The target was a TPR repeat protein from Cryptosporidium, possibly a single domain of it.

Target sequence: MPDKDKEIKVLKMQLDSNLSIAYLKLQDYPNAIHYANKALEYESNNLKALHHKCIALFELSEYKQCVECADIALKVEPNNVVFKKVRYNALLKQKQYISKSKKIVSCTI

Starting nanobody, numbered sequentially along the chain: QVQLQESGGGLVQAGGSLRLSCAASGRTFSILVMAWFRQTPGKEREFVAAIILIGGNTLYADSVKGRLTISRGNAKNTVSLQMNVLKPDDTAVYYCAAISPGGSEEDVYWGQGTQVTVSS

In silico complex, binder last:
Amino acid sequence: MPDKDKEIKVLKMQLDSNLSIAYLKLQDYPNAIHYANKALEYESNNLKALHHKCIALFELSEYKQCVECADIALKVEPNNVVFKKVRYNALLKQKQYISKSKKIVSCTI
Amino acid sequence: QVQLQESGGGLVQAGGSLRLSCAASGRTFSILVMAWFRQTPGKEREFVAAIILIGGNTLYADSVKGRLTISRGNAKNTVSLQMNVLKPDDTAVYYCAAISPGGSEEDVYWGQGTQVTVSS
Repeated sequence: MPDKDKEIKVLKMQLDSNLSIAYLKLQDYPNAIHYANKALEYESNNLKALHHKCIALFELSEYKQCVECADIALKVEPNNVVFKKVRYNALLKQKQYISKSKKIVSCTI
Repeated sequence: QVQLQESGGGLVQAGGSLRLSCAASGRTFSILVMAWFRQTPGKEREFVAAIILIGGNTLYADSVKGRLTISRGNAKNTVSLQMNVLKPDDTAVYYCAAISPGGSEEDVYWGQGTQVTVSS
């Protein structure tokens, strides 16, 4: 029964996505990413799971990965303002980090 | 707003059983999933079991599979956690969660928690 197997996998993906939300609200960002990734294994373009992952990556200061995650979502919905905003904020943070690192090296010399 | 009321916690000897219950009230129309999490002092809250309210599909943490069973209760938006063959490691505060992933903001509602203590 191929259709039954697909329905069960979709339901399991939905549960994984909902667990990622619960872990985001607990501020347990590693587990939020883990369950978002489990949902993305079934549906790699799942915008809700990508959003949960972006939030968690941003809070972990993983800005490069956050931008990459947002870019996947923007390929699906190029005008999605939520992902545009997340991407912009992560790029700004990444730029601020690079600028700080250059100041530290300069002061050491 | 959703309110969650948990019941059924208590003290039990190892090998024993408990049945926890959680009822959701308020604006419950958008709840898709109800779940149980647990927490021991000094540790983060960990997933135990979840159920999709429509259709009844379930998911369990590996550590509890086969011993704990989540099910829908008799009343709408009520779930139970049947806990069998309890071990001291199952001692924790058990929290009910209701998950509403719809709309522009995703919401998770938590109960107050109920203490489960398993003595050796």

All structures and binding effects described here came from computation, and none was measured.

The first variant combined I51A and L59Y in the binder's CDR2. The starting design had no reliable placement on the target, so neither Ile51 nor Leu59 had known partners. Owing to the two swaps, the complex was predicted to weaken. The variant could not be placed reliably either, leaving no contacts to explain the result, and the starting design remained the running best.

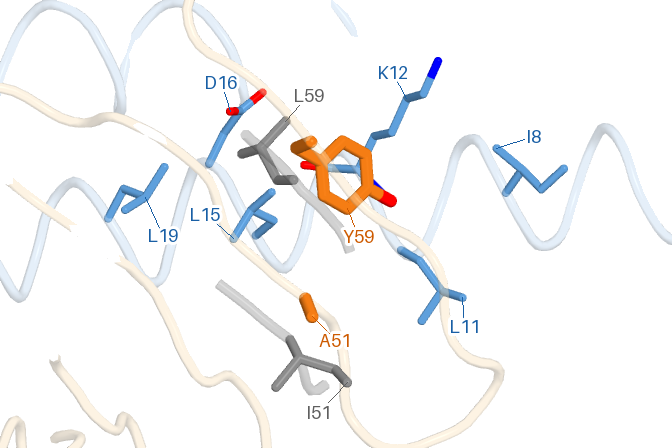
I51A and L59Y near target Ile8, Leu11, Lys12, Leu15, Asp16 and Leu19, with old side chains in gray, new ones in orange and target residues in blue. Only one of the repeated predictions is pictured each time, with dashes for its possible hydrogen bonds; the description keeps to bonds found in a majority of the models.

G103A and V108P altered CDR3, where the contacts of Gly103 and Val108 were likewise unknown. Against the running best, this variant was computed to be worse, and its position remained uncertain. Both swaps restrict the backbone, which may have hindered the loop, but no contacts were available to support that idea.

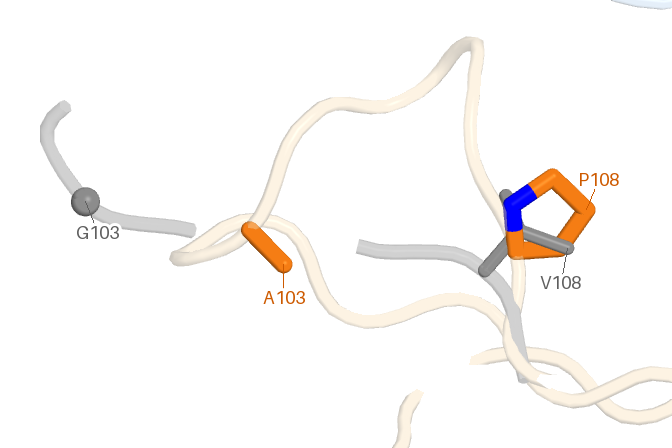
G103A and V108P, with the old binder laid onto the new pose and no target residue close enough to draw.

P101Q and V108I also fell in CDR3, replacing residues with no established partners. The prediction flagged the pair as probably looser than the running best. Glutamine frees the backbone that proline constrains, and isoleucine adds a carbon to valine, but without a trustworthy pose neither could be blamed.

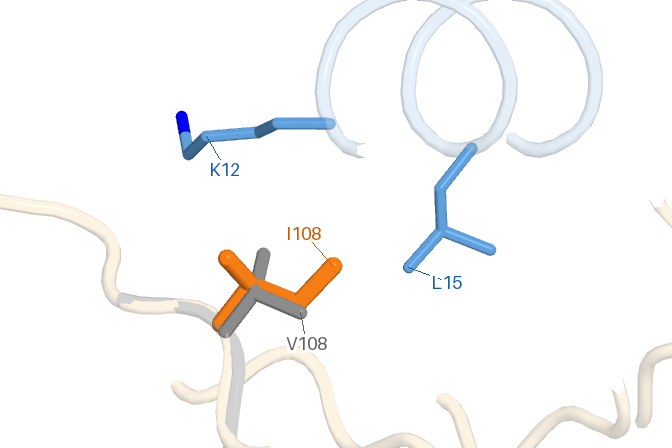
V108I near target Lys12 and Leu15, with the old binder laid onto the new pose.

I52A shortened a CDR2 side chain whose contacts were still undefined. With this single swap, the modelled complex strengthened, and the variant became the running best. The binder now had a credible pose, with Ala52 lightly touching target Leu15. Since alanine contributed so little contact itself, the likely benefit was the removal of a branched side chain that had kept the binder from settling against the helix.

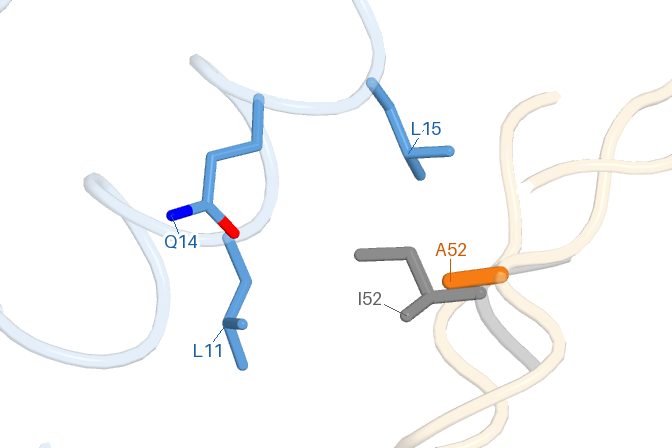
I52A near target Leu11, Gln14 and Leu15.

I51E put a charge next door, where binder Ile51 only grazed target Leu15. The computed result was worse than for the running best. Glu51 grazed the same leucine, so the contacts did not explain the loss. This position usually helps fill a nanobody's own core, where a carboxylate would probably be poorly tolerated.

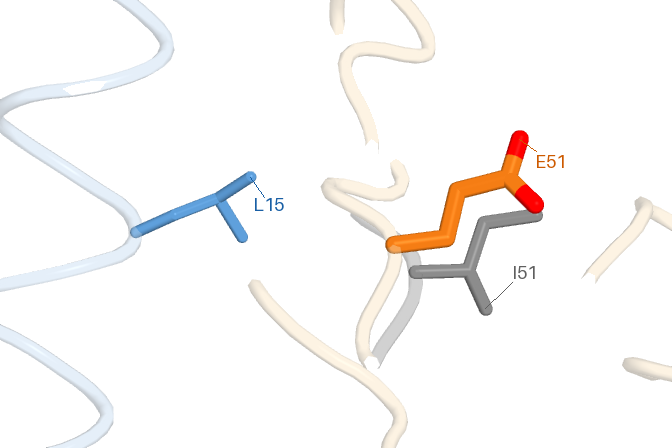
I51E near target Leu15.

G102V and E106Y came together in CDR3. Binder Gly102 had brushed target Lys48, while Glu106 lay against target Ile21 and His52, hydrogen bonding to His52 and making a backbone hydrogen bond with Lys25. The pair was flagged as probably far looser in predicted binding than the running best. The pose became unreliable. Losing the carboxylate beside His52 was a plausible cause, though a branched valine in place of flexible glycine could also have distorted the loop.

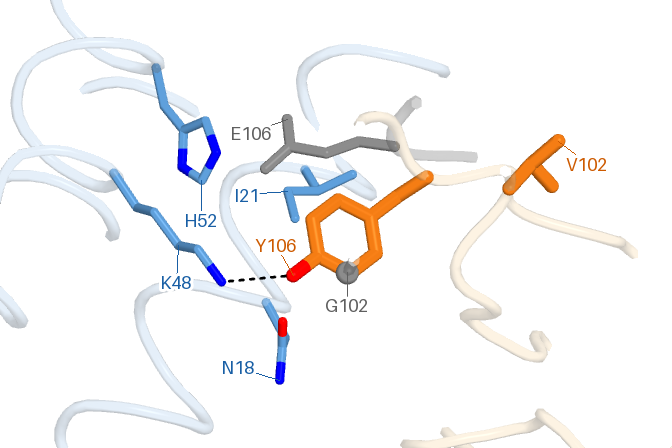
G102V and E106Y near target Asn18, Ile21, Lys48 and His52.

The next variant carried I99M and D107P, both in CDR3. Binder Ile99 had rested on target Asn18 and Ile21, and Asp107 had made slight contact with target Lys25. Owing to these swaps, the complex was predicted to weaken sharply. No dependable pose survived. Proline removes both a negative charge and a backbone NH, and might have bent the loop beside Glu106, although its effect was not isolated.

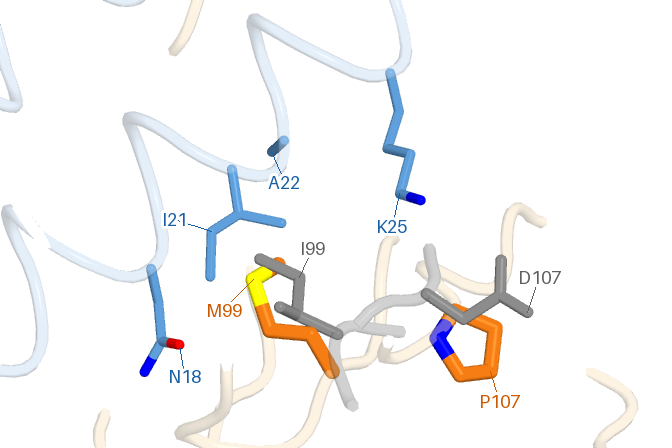
I99M and D107P near target Asn18, Ile21, Ala22 and Lys25.

I99V and D107R revisited the same binder residues, Ile99 on target Asn18 and Ile21, and Asp107 at the edge of target Lys25. Compared with the running best, the variant was computed to be worse, and again it could not be placed with confidence. Arginine may have been repelled by the lysine, or the shorter valine may have filled its space less well.

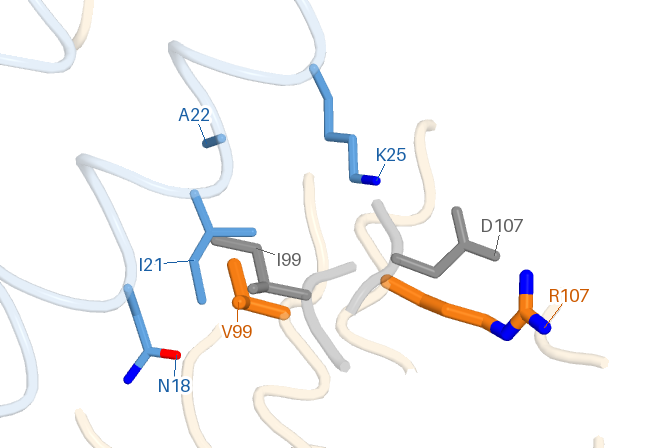
I99V and D107R near target Asn18, Ile21, Ala22 and Lys25.

N57I in CDR2 was then paired with I99M. Binder Asn57 had leaned on target Leu11, and Ile99 on target Asn18 and Ile21. The prediction flagged this variant as probably tighter, and it became the running best. Ile57 reached target Lys12 as well as Leu11, Met99 kept Asn18 but left Ile21, and binder Val33 gained contact with target Gln14. A hydrophobic side chain plausibly suited the leucine and the aliphatic stem of the lysine, though the credit could not be divided. Methionine was evidently acceptable at 99, which cast suspicion on proline in the earlier I99M and D107P variant.

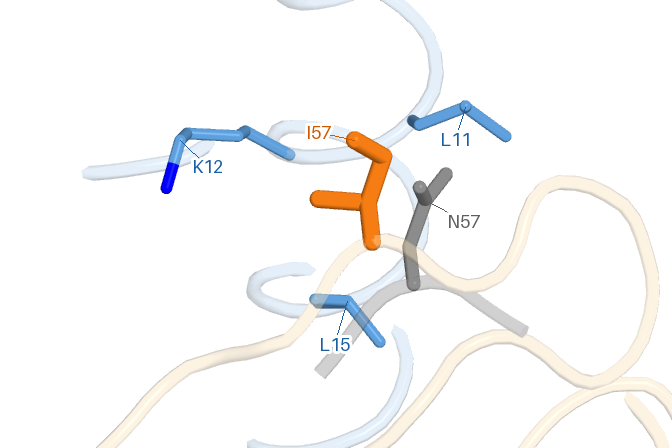
N57I near target Leu11, Lys12 and Leu15.

P101V and G102D changed adjacent CDR3 residues. Binder Pro101 had made a backbone hydrogen bond with target Lys48, while Gly102 by then had no lasting contact. With both swaps, the modelled complex strengthened, and they were carried into the running best. Val101 only skimmed target Asn18 and Lys48, Asp102 found no steady partner, and the backbone bond to Lys48 passed to binder Gly103. The loop may have relaxed into a better shape, perhaps helped by a negative charge near the lysine, but no direct contact of Asp102 accounted for the gain.

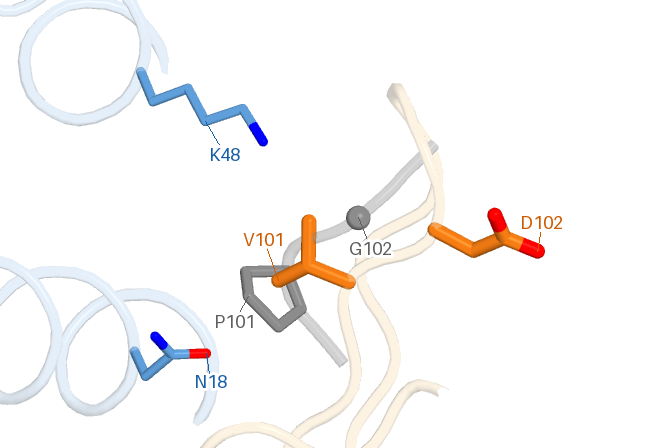
P101V and G102D near target Asn18 and Lys48.

L59I and E106F touched CDR2 and CDR3 respectively. Binder Leu59 had sat on target Leu15, and Glu106 on target Ile21 and His52, with its hydrogen bond to the histidine. The computed result was far worse than for the running best. Ile59 spread across target Lys12, Leu15 and Leu19, while Phe106 met Asn18 and Ile21 and made a backbone hydrogen bond with Lys25, but left His52. Binder Leu32, Val33 and Phe37 lost contacts with target Gln14, Asn18 and Ala22, respectively, suggesting that the whole binder had shifted. Both variants with an aromatic ring at 106 had now fared badly, hinting that the glutamate mattered, although each carried a second swap.

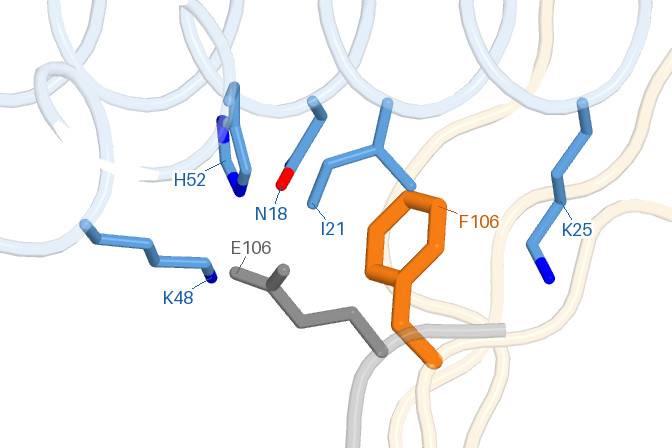
E106F near target Asn18, Ile21, Lys25, Lys48 and His52.

F29S in CDR1 and S100A in CDR3 replaced binder residues that made no persistent contact with the target. The pair was flagged as probably indistinguishable in predicted binding from the running best, and it was not kept. Neither new residue found a partner, which fitted the neutral result, although binder Ile57 picked up contact with target Leu15.

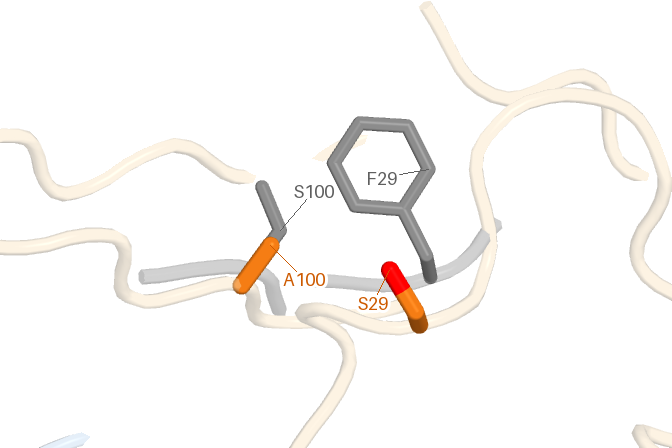
F29S and S100A, with no target residue close enough to draw.

I51S and M99E made two hydrophobic positions polar. Binder Ile51 had grazed target Leu15, and Met99 had packed against target Asn18. Owing to the pair, the complex was predicted to weaken greatly. The pose was no longer reliable. Serine may have undermined the support for CDR2, and glutamate may have been costly to bury against the target's helix; either or both could have been responsible.

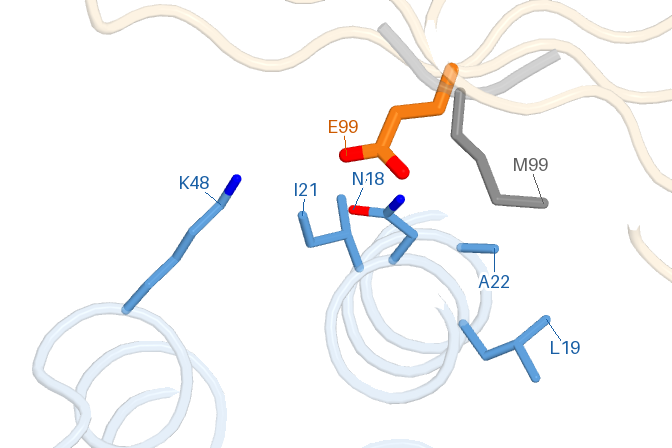
M99E near target Asn18, Leu19, Ile21, Ala22 and Lys48.

I51Y and V101L enlarged two marginal side chains, binder Ile51 beside target Leu15 and Val101 beside target Asn18 and Lys48. The variant was computed to be about equivalent to the running best, which stayed in place. Tyr51 still only brushed Leu15, and Leu101 brushed just Lys48. Binder Ala52 settled more fully on Leu15, while Gly103 lost its backbone bond to Lys48, so small gains and losses may have cancelled. Taken with the alanine, glutamate and serine variants, this suggested that position 51 needed a sizeable, largely nonpolar residue.

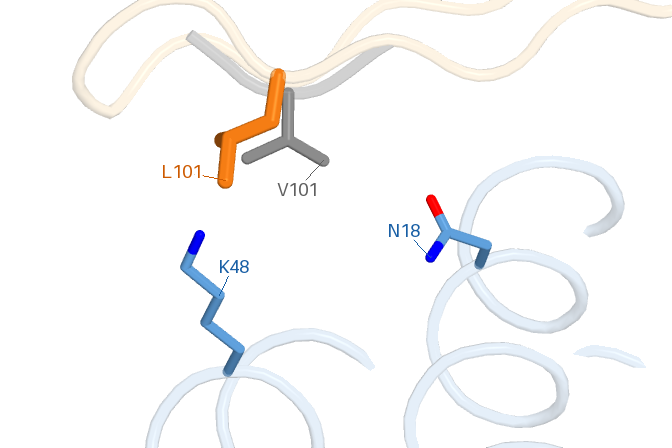
V101L near target Asn18 and Lys48.

I57T and M99V shortened two contacting side chains. Binder Ile57 by then covered target Ile8, Leu11 and Lys12, and Met99 rested on target Asn18. The prediction flagged the variant as probably looser than the running best. Thr57 retained only Leu11, whereas Val99 touched both Asn18 and Ile21. Binder Glu106 regained a backbone bond with target Lys25, and Leu32 lost target Gln14. Reduced hydrophobic coverage at 57 was the likeliest explanation, consistent with the earlier move from asparagine to isoleucine, but position 99 had changed on both occasions.

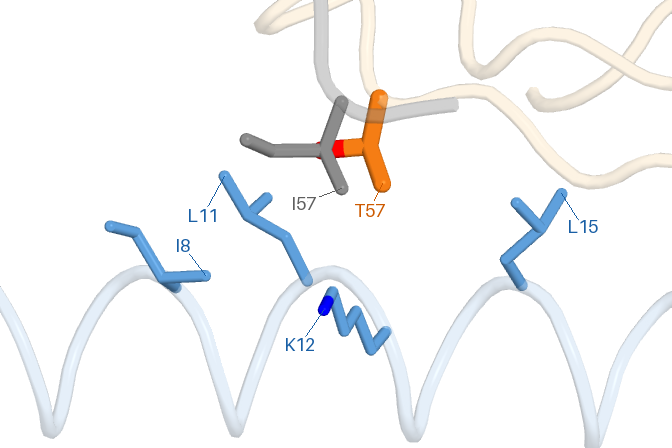
I57T near target Ile8, Leu11, Lys12 and Leu15.

T58F and V108Y introduced aromatic rings into CDR2 and CDR3. Binder Thr58 had made slight contact with target Leu15, while Val108 nestled against target Ile21, Ala22 and Lys25. With these swaps, the modelled complex weakened severely, and no credible pose remained. A tyrosine may have been too large for the space over Ala22. Proline and isoleucine at 108 had also appeared in poorer variants, though never alone, and here Phe58 could have contributed.

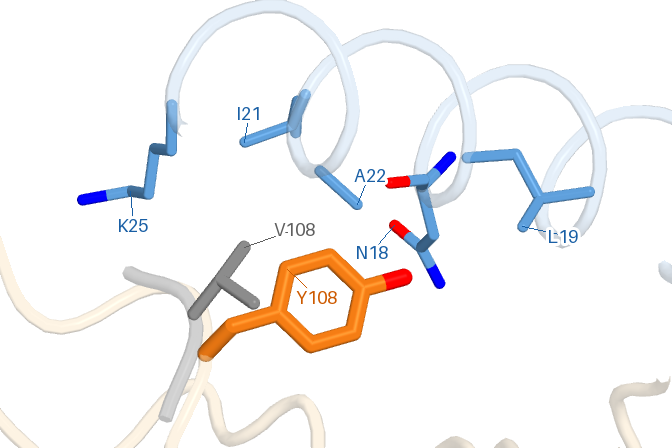
V108Y near target Asn18, Leu19, Ile21, Ala22 and Lys25.

V33N in CDR1 and A52S in CDR2 added small polar groups. Binder Val33 had packed against target Gln14, Leu15 and Asn18, and Ala52 had lightly touched target Leu11, Gln14 and Leu15. Against the running best, the variant was computed to be better, and it took over that place. Asn33 stayed on Leu15 and hydrogen bonded to Asn18, while Ser52 packed against Leu15. Binder Ser100 gained a backbone hydrogen bond with Asn18, and Leu32 lost target Gln14. Satisfying the amide of Asn18 probably outweighed the lost packing, although the two swaps were not separated. Serine also kept position 52 small.

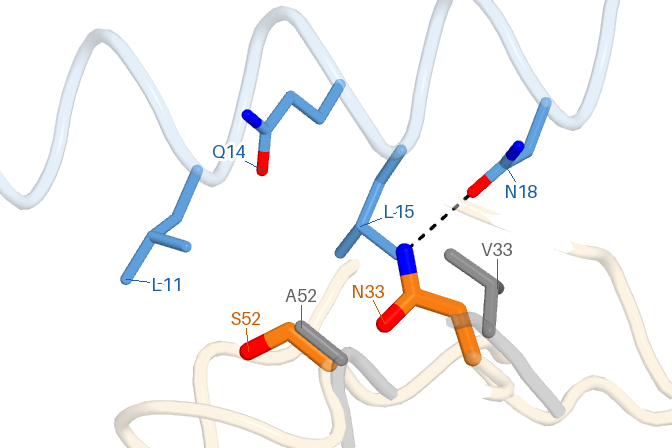
V33N and A52S near target Leu11, Gln14, Leu15 and Asn18.

That variant was the best overall, with a confidently modelled interface and predicted binding far better than that of the start. It carried V33N, I52S, N57I, I99M, P101V and G102D.

Final sequence: QVQLQESGGGLVQAGGSLRLSCAASGRTFSILNMAWFRQTPGKEREFVAAISLIGGITLYADSVKGRLTISRGNAKNTVSLQMNVLKPDDTAVYYCAAMSVDGSEEDVYWGQGTQVTVSS

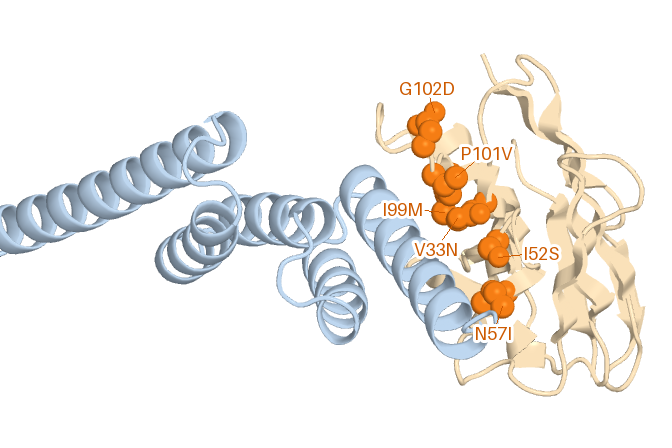
The whole final complex, with the target in pale blue, the binder in pale orange and the side chains that differ from the start as orange spheres.

The predictions favored a binder that covered the target's hydrophobic helical surface while pairing with the polar groups within it. At one end, they favored isoleucine at binder position 57 over target Ile8, Leu11 and Lys12, with Leu59 and a small residue at 52 against target Leu15. Making room at 52 was the only gain traced to a single swap. In the middle, target Asn18 was best served by hydrogen bonds from binder Asn33 and the backbone at 100, with uncharged Met99 packed alongside. Farther on, the models favored compact Val108 against target Ile21, Ala22 and Lys25, and Glu106 bonded to target His52. Binder framework residues Phe37, Arg45, Phe47 and Trp110, which were never varied, together covered target Leu19, Tyr23 and Leu26, with a backbone hydrogen bond between Phe47 and Tyr23.

The predictions disfavored a charge at binder position 51 and, on the weaker evidence of paired swaps, small residues at 51, threonine at 57, glutamate at 99, proline or arginine at 107, and aromatic rings at 58, 106 or 108.